# Changing a minibinder against a Roadblock/LAMTOR2 domain-containing protein

Target sequence: MSPQTRSVENWTLQPLTDFVREASVRLVLVLTPSGQVLAQSGFSRAVDVMSAAALAAAIVATTGELARQLQQPPFAALSHQGPKHGFFLATFTSDRGTLAVLAVYDLDVSSLGLVQLFYEQLAADLKAASPKTTVPKQVLAADFERELTDSLNTLFGR

Starting binder: MSFENLSPEAKEELEELRDEAIEGYEELKEYLEEQGFSPEIIRLVMRFFARSAQSLMKMVIAND

In silico complex, binder last:
């Protein structure tokens, strides 16, 4: 598998590339709690990124609600392991807000311990590299999304 | 942002993304309904799916 890192924002590229290499992960996704994908690597189809982001965001949201109902602070990370693959999902707070990282790894070449170790480096690197400017306000974000939708409609004759 | 200046390759990729997003949206929604998830959970997941699709389209434009 040849990891290919793509990002909306350049500051995520080097930290994510380093993480993929050092933790030997198959797939990685960096997203906001609202489901916006900031960076991804390893997915073969765009729909797989969309589905993974949607489900990861839902896991973050529902486990956040679980923590609230149990009167606990939000869970920082969770993991699941099957016979051949592992799944790691964690959140951290940065100057641009809460970010989530989903990593899927092959148990043949990696481990939860290795992923956790380099996730800590990734989170620190993303915190350090992120712009000090906050993400645009939600109204501005909605205007941008509408502009993108309108442009796609124009491009495709809709 | 200048949509008329997108390369032919980027325009083709956006068309493919739109088609994949539409098909994937309906497939995931139907799957969740078949598995018996509540309408509230399905609505949450599908909202995140739509947001992720828009993000990937922005990614194509940003890299053109």
């Amino acid at each position: 598998m040849s990891p290919q890192t793509r990002s909306v924002e350049n500051w995520t590229l080097q930290p994510l590339t380093d993480f993929v290499r050092e933790a030997s992960v198959r797939l990685v996704l960096v997203l906001t709690p609202s489901g916006q994908v900031l960076a991804q690597s390893g997915f073969s189809r765009a729909v797989d990124v969309m589905s993974a982001a949607a489900l990861a965001a839902a896991i973050v949201a529902t486990t956040g609600e679980l923590a609230r109902q149990l009167q606990q602070p939000p869970f920082a990370a969770l993991s699941h392991q099957g016979p051949k693959h592992g799944f790691f999902l964690a959140t951290f707070t940065s100057d641009r807000g809460t970010l989530a990282v989903l990593a899927v790894y092959d148990l043949d070449v990696s481990s939860l311990g290795l992923v956790q170790l380099f996730y800590e480096q990734l989170a620190a690197d993303l915190k350090a590299a992120s712009p000090k400017t906050t993400v645009p306000k939600q109204v501005l974000a909605a205007d941008f999304e509408r502009e993108l939708t309108d442009s796609l409609n124009t491009l495709f004759g809709r | 942002m200048s949509f008329e200046n997108l390369s032919p390759e980027a325009k083709e990729e956006l068309e493919e993304l739109r088609d994949e997003a539409i098909e994937g949206y309906e497939e995931l929604k139907e799957y969740l309904e078949e598995q018996g998830f509540s309408p509230e959970i399905i609505r949450l997941v599908m909202r995140f799916f739509a947001r992720s699709a828009q993000s990937l389209m922005k990614m194509v434009i940003a890299n053109d």

Every structure and effect described here is computed, and none comes from a binding experiment.

## Round 1: p.Ala53Leu

Problem: What does a larger side chain do at position 53, in the binder's second helix?

Solution: The change is predicted to be harmful, so the starting binder remains the working design. Ala53 rests against target Met50, and leucine also reaches target Leu152 and Phe156. Extra hydrophobic contact does not pay here, perhaps because the bulk disturbs the fit nearby.

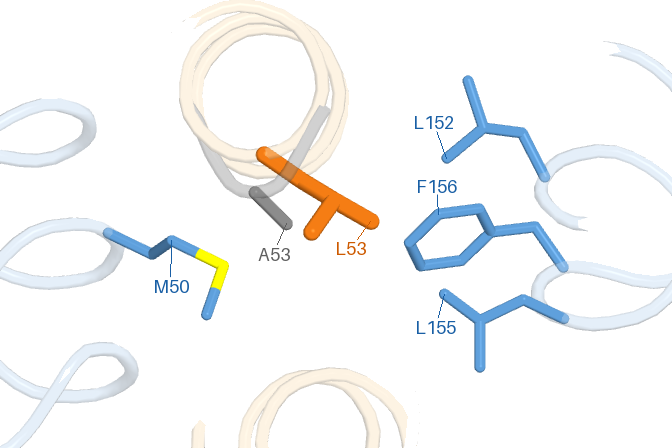
Position 53 with p.Ala53Leu (old side chain gray, new orange) beside target Met50, Leu152, Leu155 and Phe156 (blue). Each close-up shows one of several predicted models, with close polar atoms joined by dashes; the text goes by what most predictions agree on, which may be fewer bonds.

## Round 2: p.Val45Thr and p.Leu56Gln

Problem: How do two polar replacements in the second helix fare?

Solution: The pair is predicted to bind more tightly and enters the working design. Gln56 gives up leucine's contact with target Val37, keeps Ala46, Val49 and Met50, and adds a hydrogen bond to target Gln40. Its amide plausibly suits a partly polar site. Binder position 45 moves from target Leu55 to Ala54, and the whole binder shifts, so neither change earns sole credit.

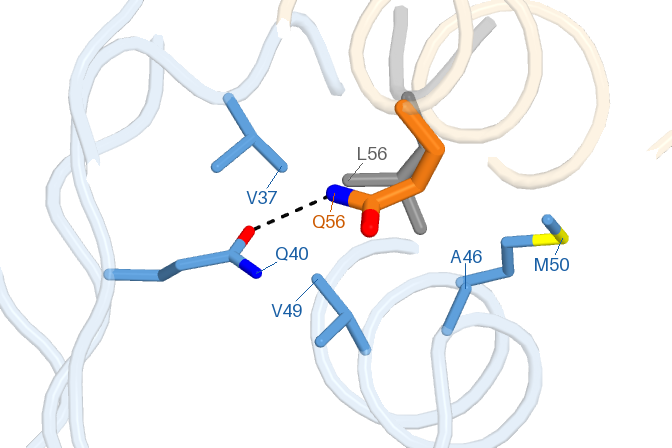
The change p.Leu56Gln among target Val37, Gln40, Ala46, Val49 and Met50.

## Round 3: p.Ala21Val and p.Phe48His

Problem: What follows from valine in the first helix and histidine in the second?

Solution: The predicted effect is strongly negative, and both are dropped. Val21 adds target Leu148 to its Met50 contact. His48 keeps most of phenylalanine's neighbors and hydrogen-bonds to the target's Ser34 backbone, but loses Ala61. A polar ring may sit poorly against the target's alanines, and binder Glu26 now approaches the like-charged target Glu145. The cause is not isolated.

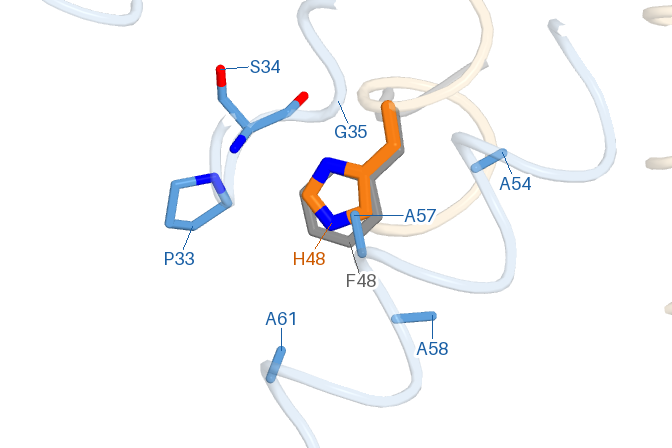
The change p.Phe48His beside target Ser34, Ala54, Ala57, Ala58 and Ala61.

## Round 4: p.Tyr25Lys and p.Ser55Phe

Problem: What happens with lysine in the first helix and phenylalanine in the second?

Solution: This variant is far inferior by the score and is set aside. Tyr25 hydrogen-bonds to target Glu145 and touches Leu148, whereas lysine finds no lasting partner. Phe55 meets target Val8 and Gln36 but forfeits serine's hydrogen bond to the Val37 backbone. The binder also shifts, and either lost bond could contribute.

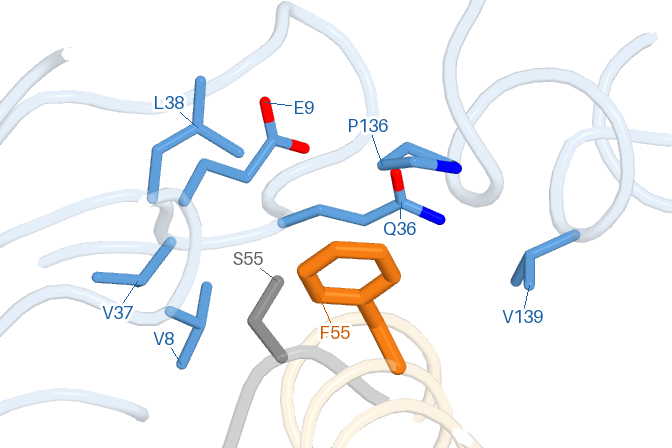
The change p.Ser55Phe near target Val8, Gln36 and Val37.

## Round 5: p.Arg51Asn

Problem: How does a short, neutral side chain compare with arginine in the second helix?

Solution: Asparagine is expected to help and joins the working design. Arg51 lies along target Ser34, Gly35 and Gln36, hydrogen-bonding to Ser34. Asn51 makes just a hydrogen bond to that residue's backbone, while binder Met57 gains target Leu148 and binder Lys58 gains target Val8. A compact amide may fit this loop more easily than a long, charged chain.

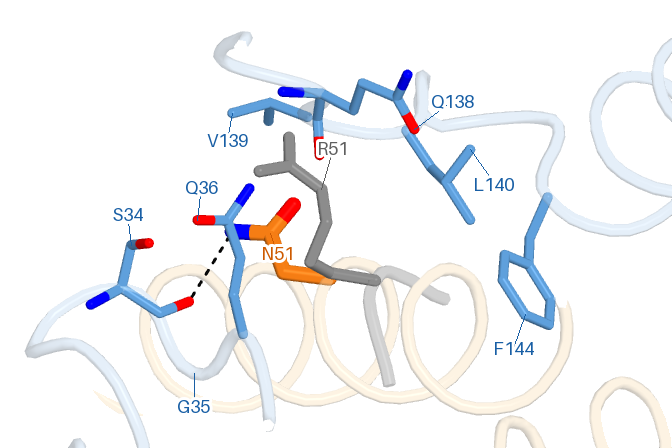
The change p.Arg51Asn beside target Ser34, Gly35 and Gln36.

## Round 6: p.Glu13Asp and p.Gln54Met

Problem: What comes of a shorter acid in the first helix and methionine in the second?

Solution: Together they are predicted to be harmless, without benefit, and are not kept. Asp13 loses glutamate's salt bridge to target Arg6, probably for lack of reach. Met54 settles against target Leu152, which glutamine only grazes. The effects may cancel, or both may be small.

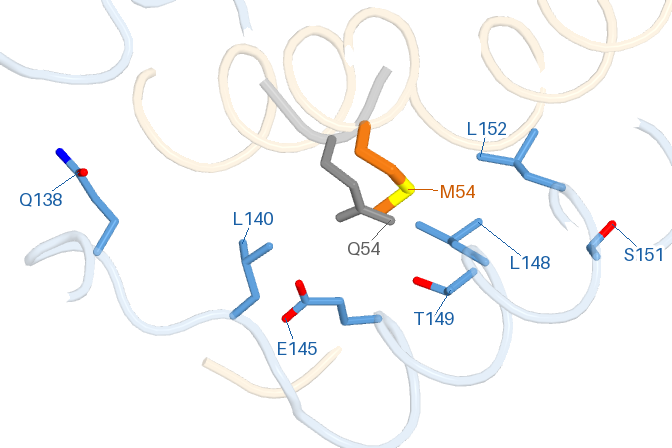
The change p.Gln54Met near target Gln138, Leu148, Ser151 and Leu152.

## Round 7: p.Gln56Gly and p.Lys58Asp

Problem: How does the second helix respond to glycine and a charge reversal?

Solution: The variant is predicted to bind more weakly and is discarded. Gly56 loses the hydrogen bond to target Gln40 and the packing against Ala46, Val49 and Met50. Asp58 touches target Val8 just as lysine does. Glycine, which also tends to destabilize helices, is the likelier cause, though it is not tested alone.

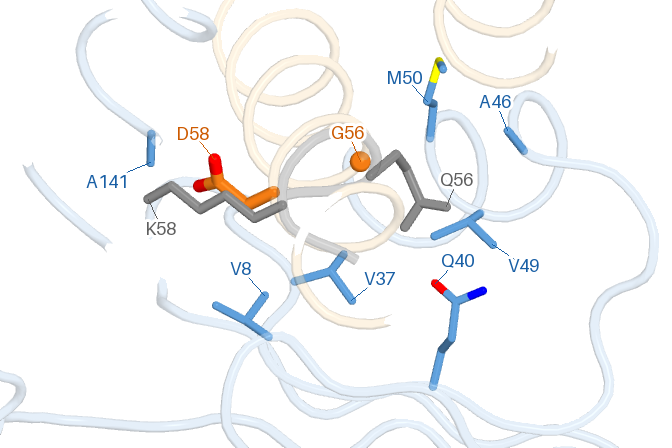
The changes p.Gln56Gly and p.Lys58Asp with target Val8, Gln40, Ala46, Val49 and Met50.

## Round 8: p.Phe48Ala

Problem: What does removing this aromatic ring from the second helix do?

Solution: The predicted effect is neutral, and the working design stays as it is. Phe48 spans target Ser34, Ala54, Ala57, Ala58 and Ala61, while alanine touches only Ala54. Binder Leu44 picks up target Ala61 and binder Asn51 gains target Gly35, which may compensate. A residue with many contacts can still be dispensable.

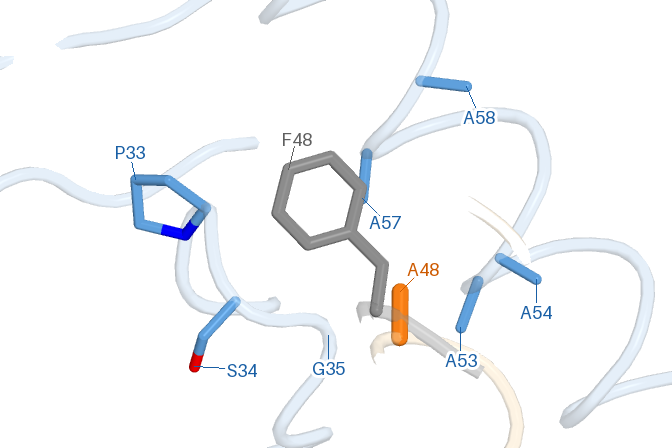
The change p.Phe48Ala facing target Ser34, Ala54, Ala57 and Ala58.

## Round 9: p.Phe3Ile, p.Ile41Glu, p.Ala50Arg and p.Gln56Lys

Problem: What results from isoleucine in the opening loop and three new charges in the second helix?

Solution: The set is expected to hurt badly, and none is retained. Ile3 finds target Leu155, where phenylalanine has no stable partner, and Glu41 loses a faint touch on target Thr62. Arg50 keeps target Phe144 and adds a salt bridge to Glu147. Lys56 preserves glutamine's contacts but brings positive charge close to target Arg6. That repulsion is plausible as a cause, but unproven.

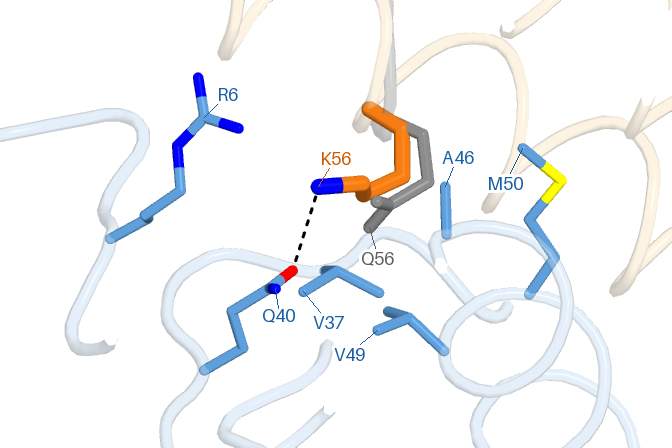
The change p.Gln56Lys near target Arg6, Gln40, Ala46, Val49 and Met50.

## Round 10: p.Phe3Trp

Problem: What does a larger ring do in the binder's opening loop?

Solution: Tryptophan is neither superior nor inferior by the score, so Phe3 stays. Unlike phenylalanine, it lies against target Leu155 and Phe156, but binder Arg18 also nears the like-charged target Arg158. Any gain may be offset, or packing from this loop may count for little.

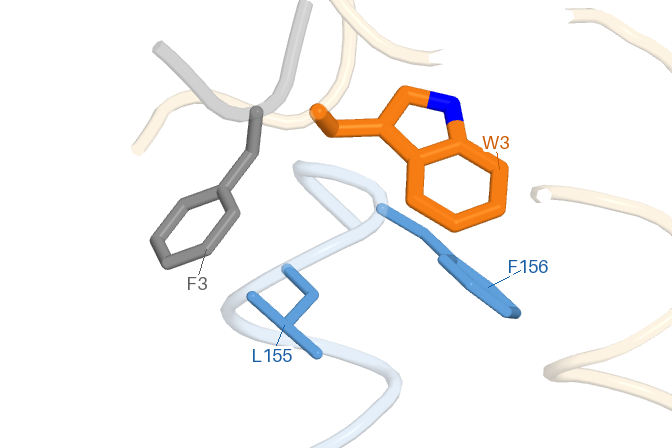
The change p.Phe3Trp beside target Leu155 and Phe156.

## Round 11: p.Ala53Ile

Problem: How does a branched side chain fare at this second-helix position?

Solution: Isoleucine is predicted to be harmful and is not adopted. Ala53 now touches target Met50 and Phe144, but isoleucine keeps only Met50. Binder Ser52 also loses its backbone hydrogen bond to target Gly35. Taken with the leucine result, this suggests that the helix seats best with a small residue here.

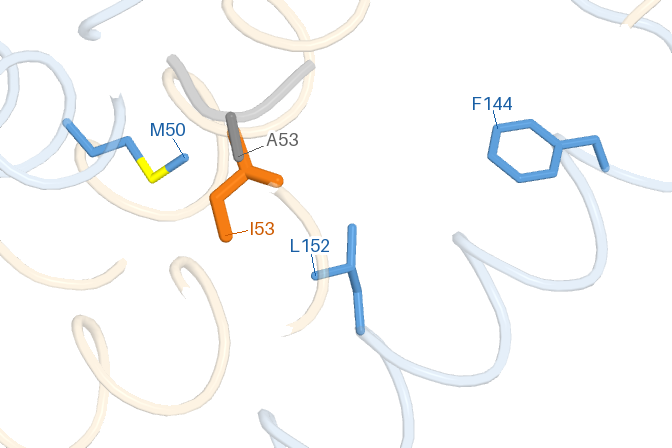
The change p.Ala53Ile with target Met50, Phe144 and Leu152.

## Round 12: p.Gln56Val

Problem: What happens when valine replaces this glutamine in the second helix?

Solution: Binding is predicted to be weaker, so Gln56 remains. Valine still touches target Val49 and Met50, but misses Ala46 and cannot hydrogen-bond to Gln40. This single change suggests that glutamine's reach, its polar tip, or both matter.

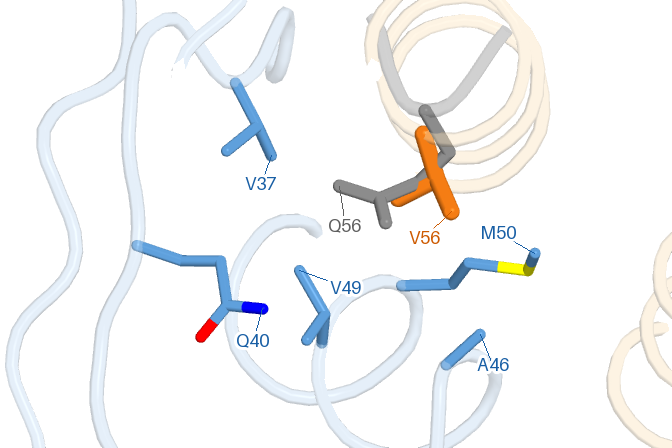
The change p.Gln56Val among target Gln40, Ala46, Val49 and Met50.

## Round 13: p.Met1Pro, p.Leu17Val, p.Phe48Ala and p.Met59Ile

Problem: What do nonpolar swaps at the binder's first residue and in both helices achieve?

Solution: The combination is predicted to be helpful and becomes the working design. Pro1 meets target Val139, where methionine has no steady partner. Val17 only brushes target Met50, against which leucine packs, and Ala48 again keeps just target Ala54. Ile59 holds target Arg6, Val8 and Gln40 but releases Ser7 and Val37.

The binder repositions, bringing its Tyr25 and Glu26 onto target Leu155. Since p.Phe48Ala is neutral alone, the gain probably depends on the other changes or their interplay.

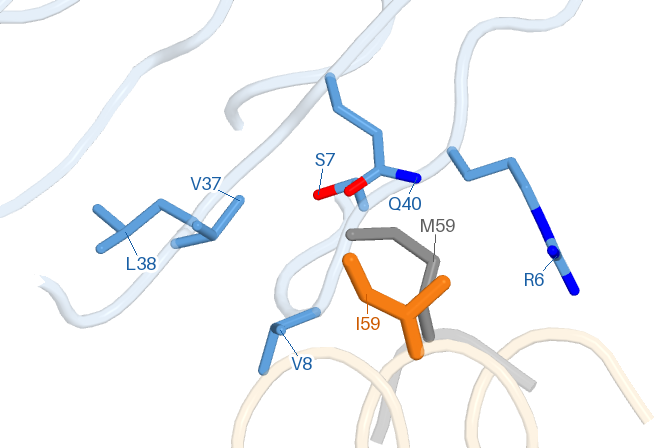
The change p.Met59Ile near target Arg6, Ser7, Val8, Val37 and Gln40.

## Round 14: p.Glu13Arg and p.Phe49Gln

Problem: What follows from a charge reversal in the first helix and glutamine in the second?

Solution: The pair is predicted to bind far more weakly and is dropped. Arg13 loses the salt bridge to target Arg6 and only skims Ala46. Gln49 keeps target Met50 and Ala54 but loses Ser51, and offers less hydrophobic surface than phenylalanine. Losing the bridge is tolerated in round 6, so the positive charge or the missing ring may matter more.

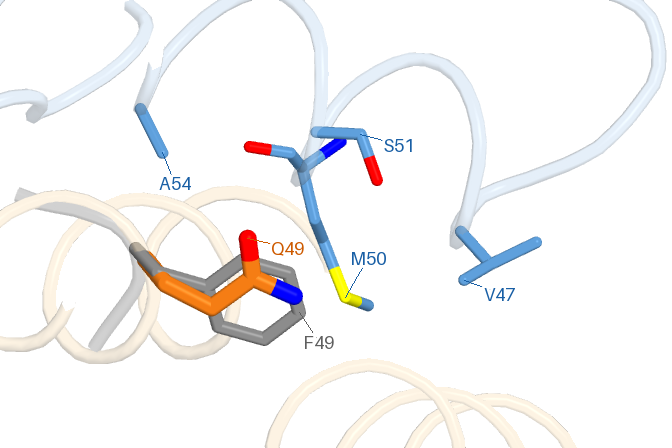
The change p.Phe49Gln beside target Val47, Met50, Ser51 and Ala54.

## Round 15: p.Ala21Tyr and p.Arg43Leu

Problem: How do tyrosine in the first helix and leucine in the second compare with the working design?

Solution: They are expected neither to help nor to hurt, and are left out. Tyr21 touches target Met50 as alanine does, while Leu43 loses arginine's glancing contact with target Phe156. The binder shifts, and its Phe3 and Leu14 leave target Phe144. Position 21 apparently tolerates bulk, so size alone is unlikely to explain round 3.

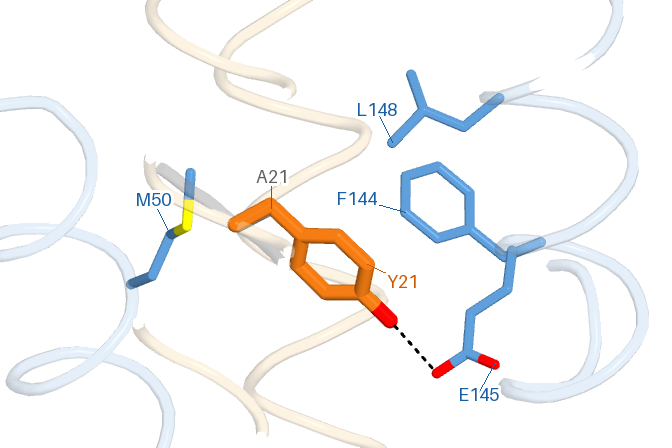
The change p.Ala21Tyr with target Met50, Phe144, Glu145 and Leu148.

## Round 16: p.Leu6Ala

Problem: What does trimming this leucine in the opening loop do?

Solution: The change is predicted to be harmless but no improvement, so Leu6 stays. Leucine grazes target Ala141, and alanine grazes target Leu155. Binder Tyr25 and Glu26 lose target Leu155 without evident cost, suggesting that these contacts are secondary.

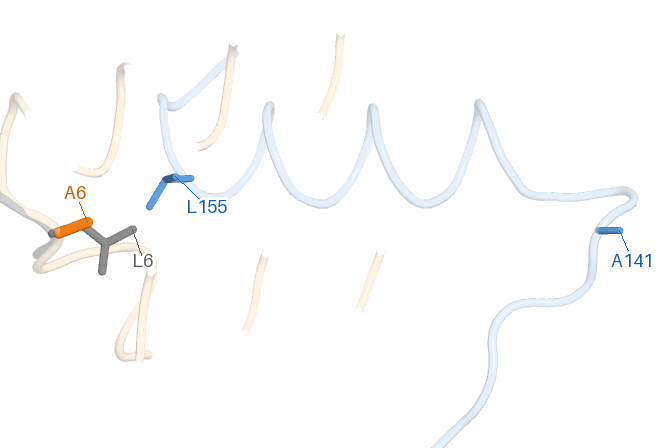
The change p.Leu6Ala with target Ala141 and Leu155.

## The resulting design

The best design comes from round 13 and also carries the changes from rounds 2 and 5. It is far superior to the start by the score, and its interface is predicted with confidence.

Final binder: PSFENLSPEAKEELEEVRDEAIEGYEELKEYLEEQGFSPEIIRLTMRAFANSAQSQMKIVIAND

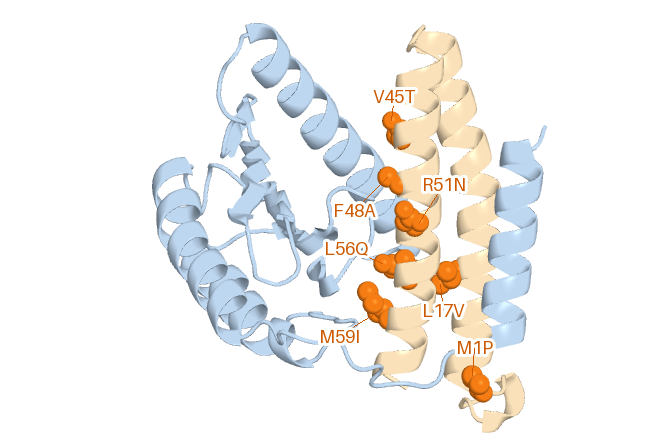
The final complex, with the target pale blue, the binder pale orange and side chains that differ from the start as orange spheres.

## What this target wants

The predictions favor a second helix that packs closely around target Met50, with small Ala53 and, less certainly, aromatic Phe49. At binder position 56 they favor neutral glutamine, which covers target Ala46, Val49 and Met50 while hydrogen-bonding to Gln40. Along target Ser34 to Val37, compact polar residues appear suitable: binder Asn51, Ser52 and Ser55 all bond to the backbone, though only Asn51 is tested alone.

The binder's first helix adds Glu13 against target Arg6, Glu20 against the target's Ala46 and Val47 backbone, and Tyr25 against target Leu152, Leu155 and Phe156. Binder positions 3, 6, 21 and 48 show some latitude.

The predictions argue against bulk at binder position 53 and valine at 56. From combined changes, they also caution against glycine at 56, positive charge near target Arg6, histidine at 48, glutamine at 49, lysine at 25 and phenylalanine at 55. Throughout, they favor a good local fit over simply adding contacts.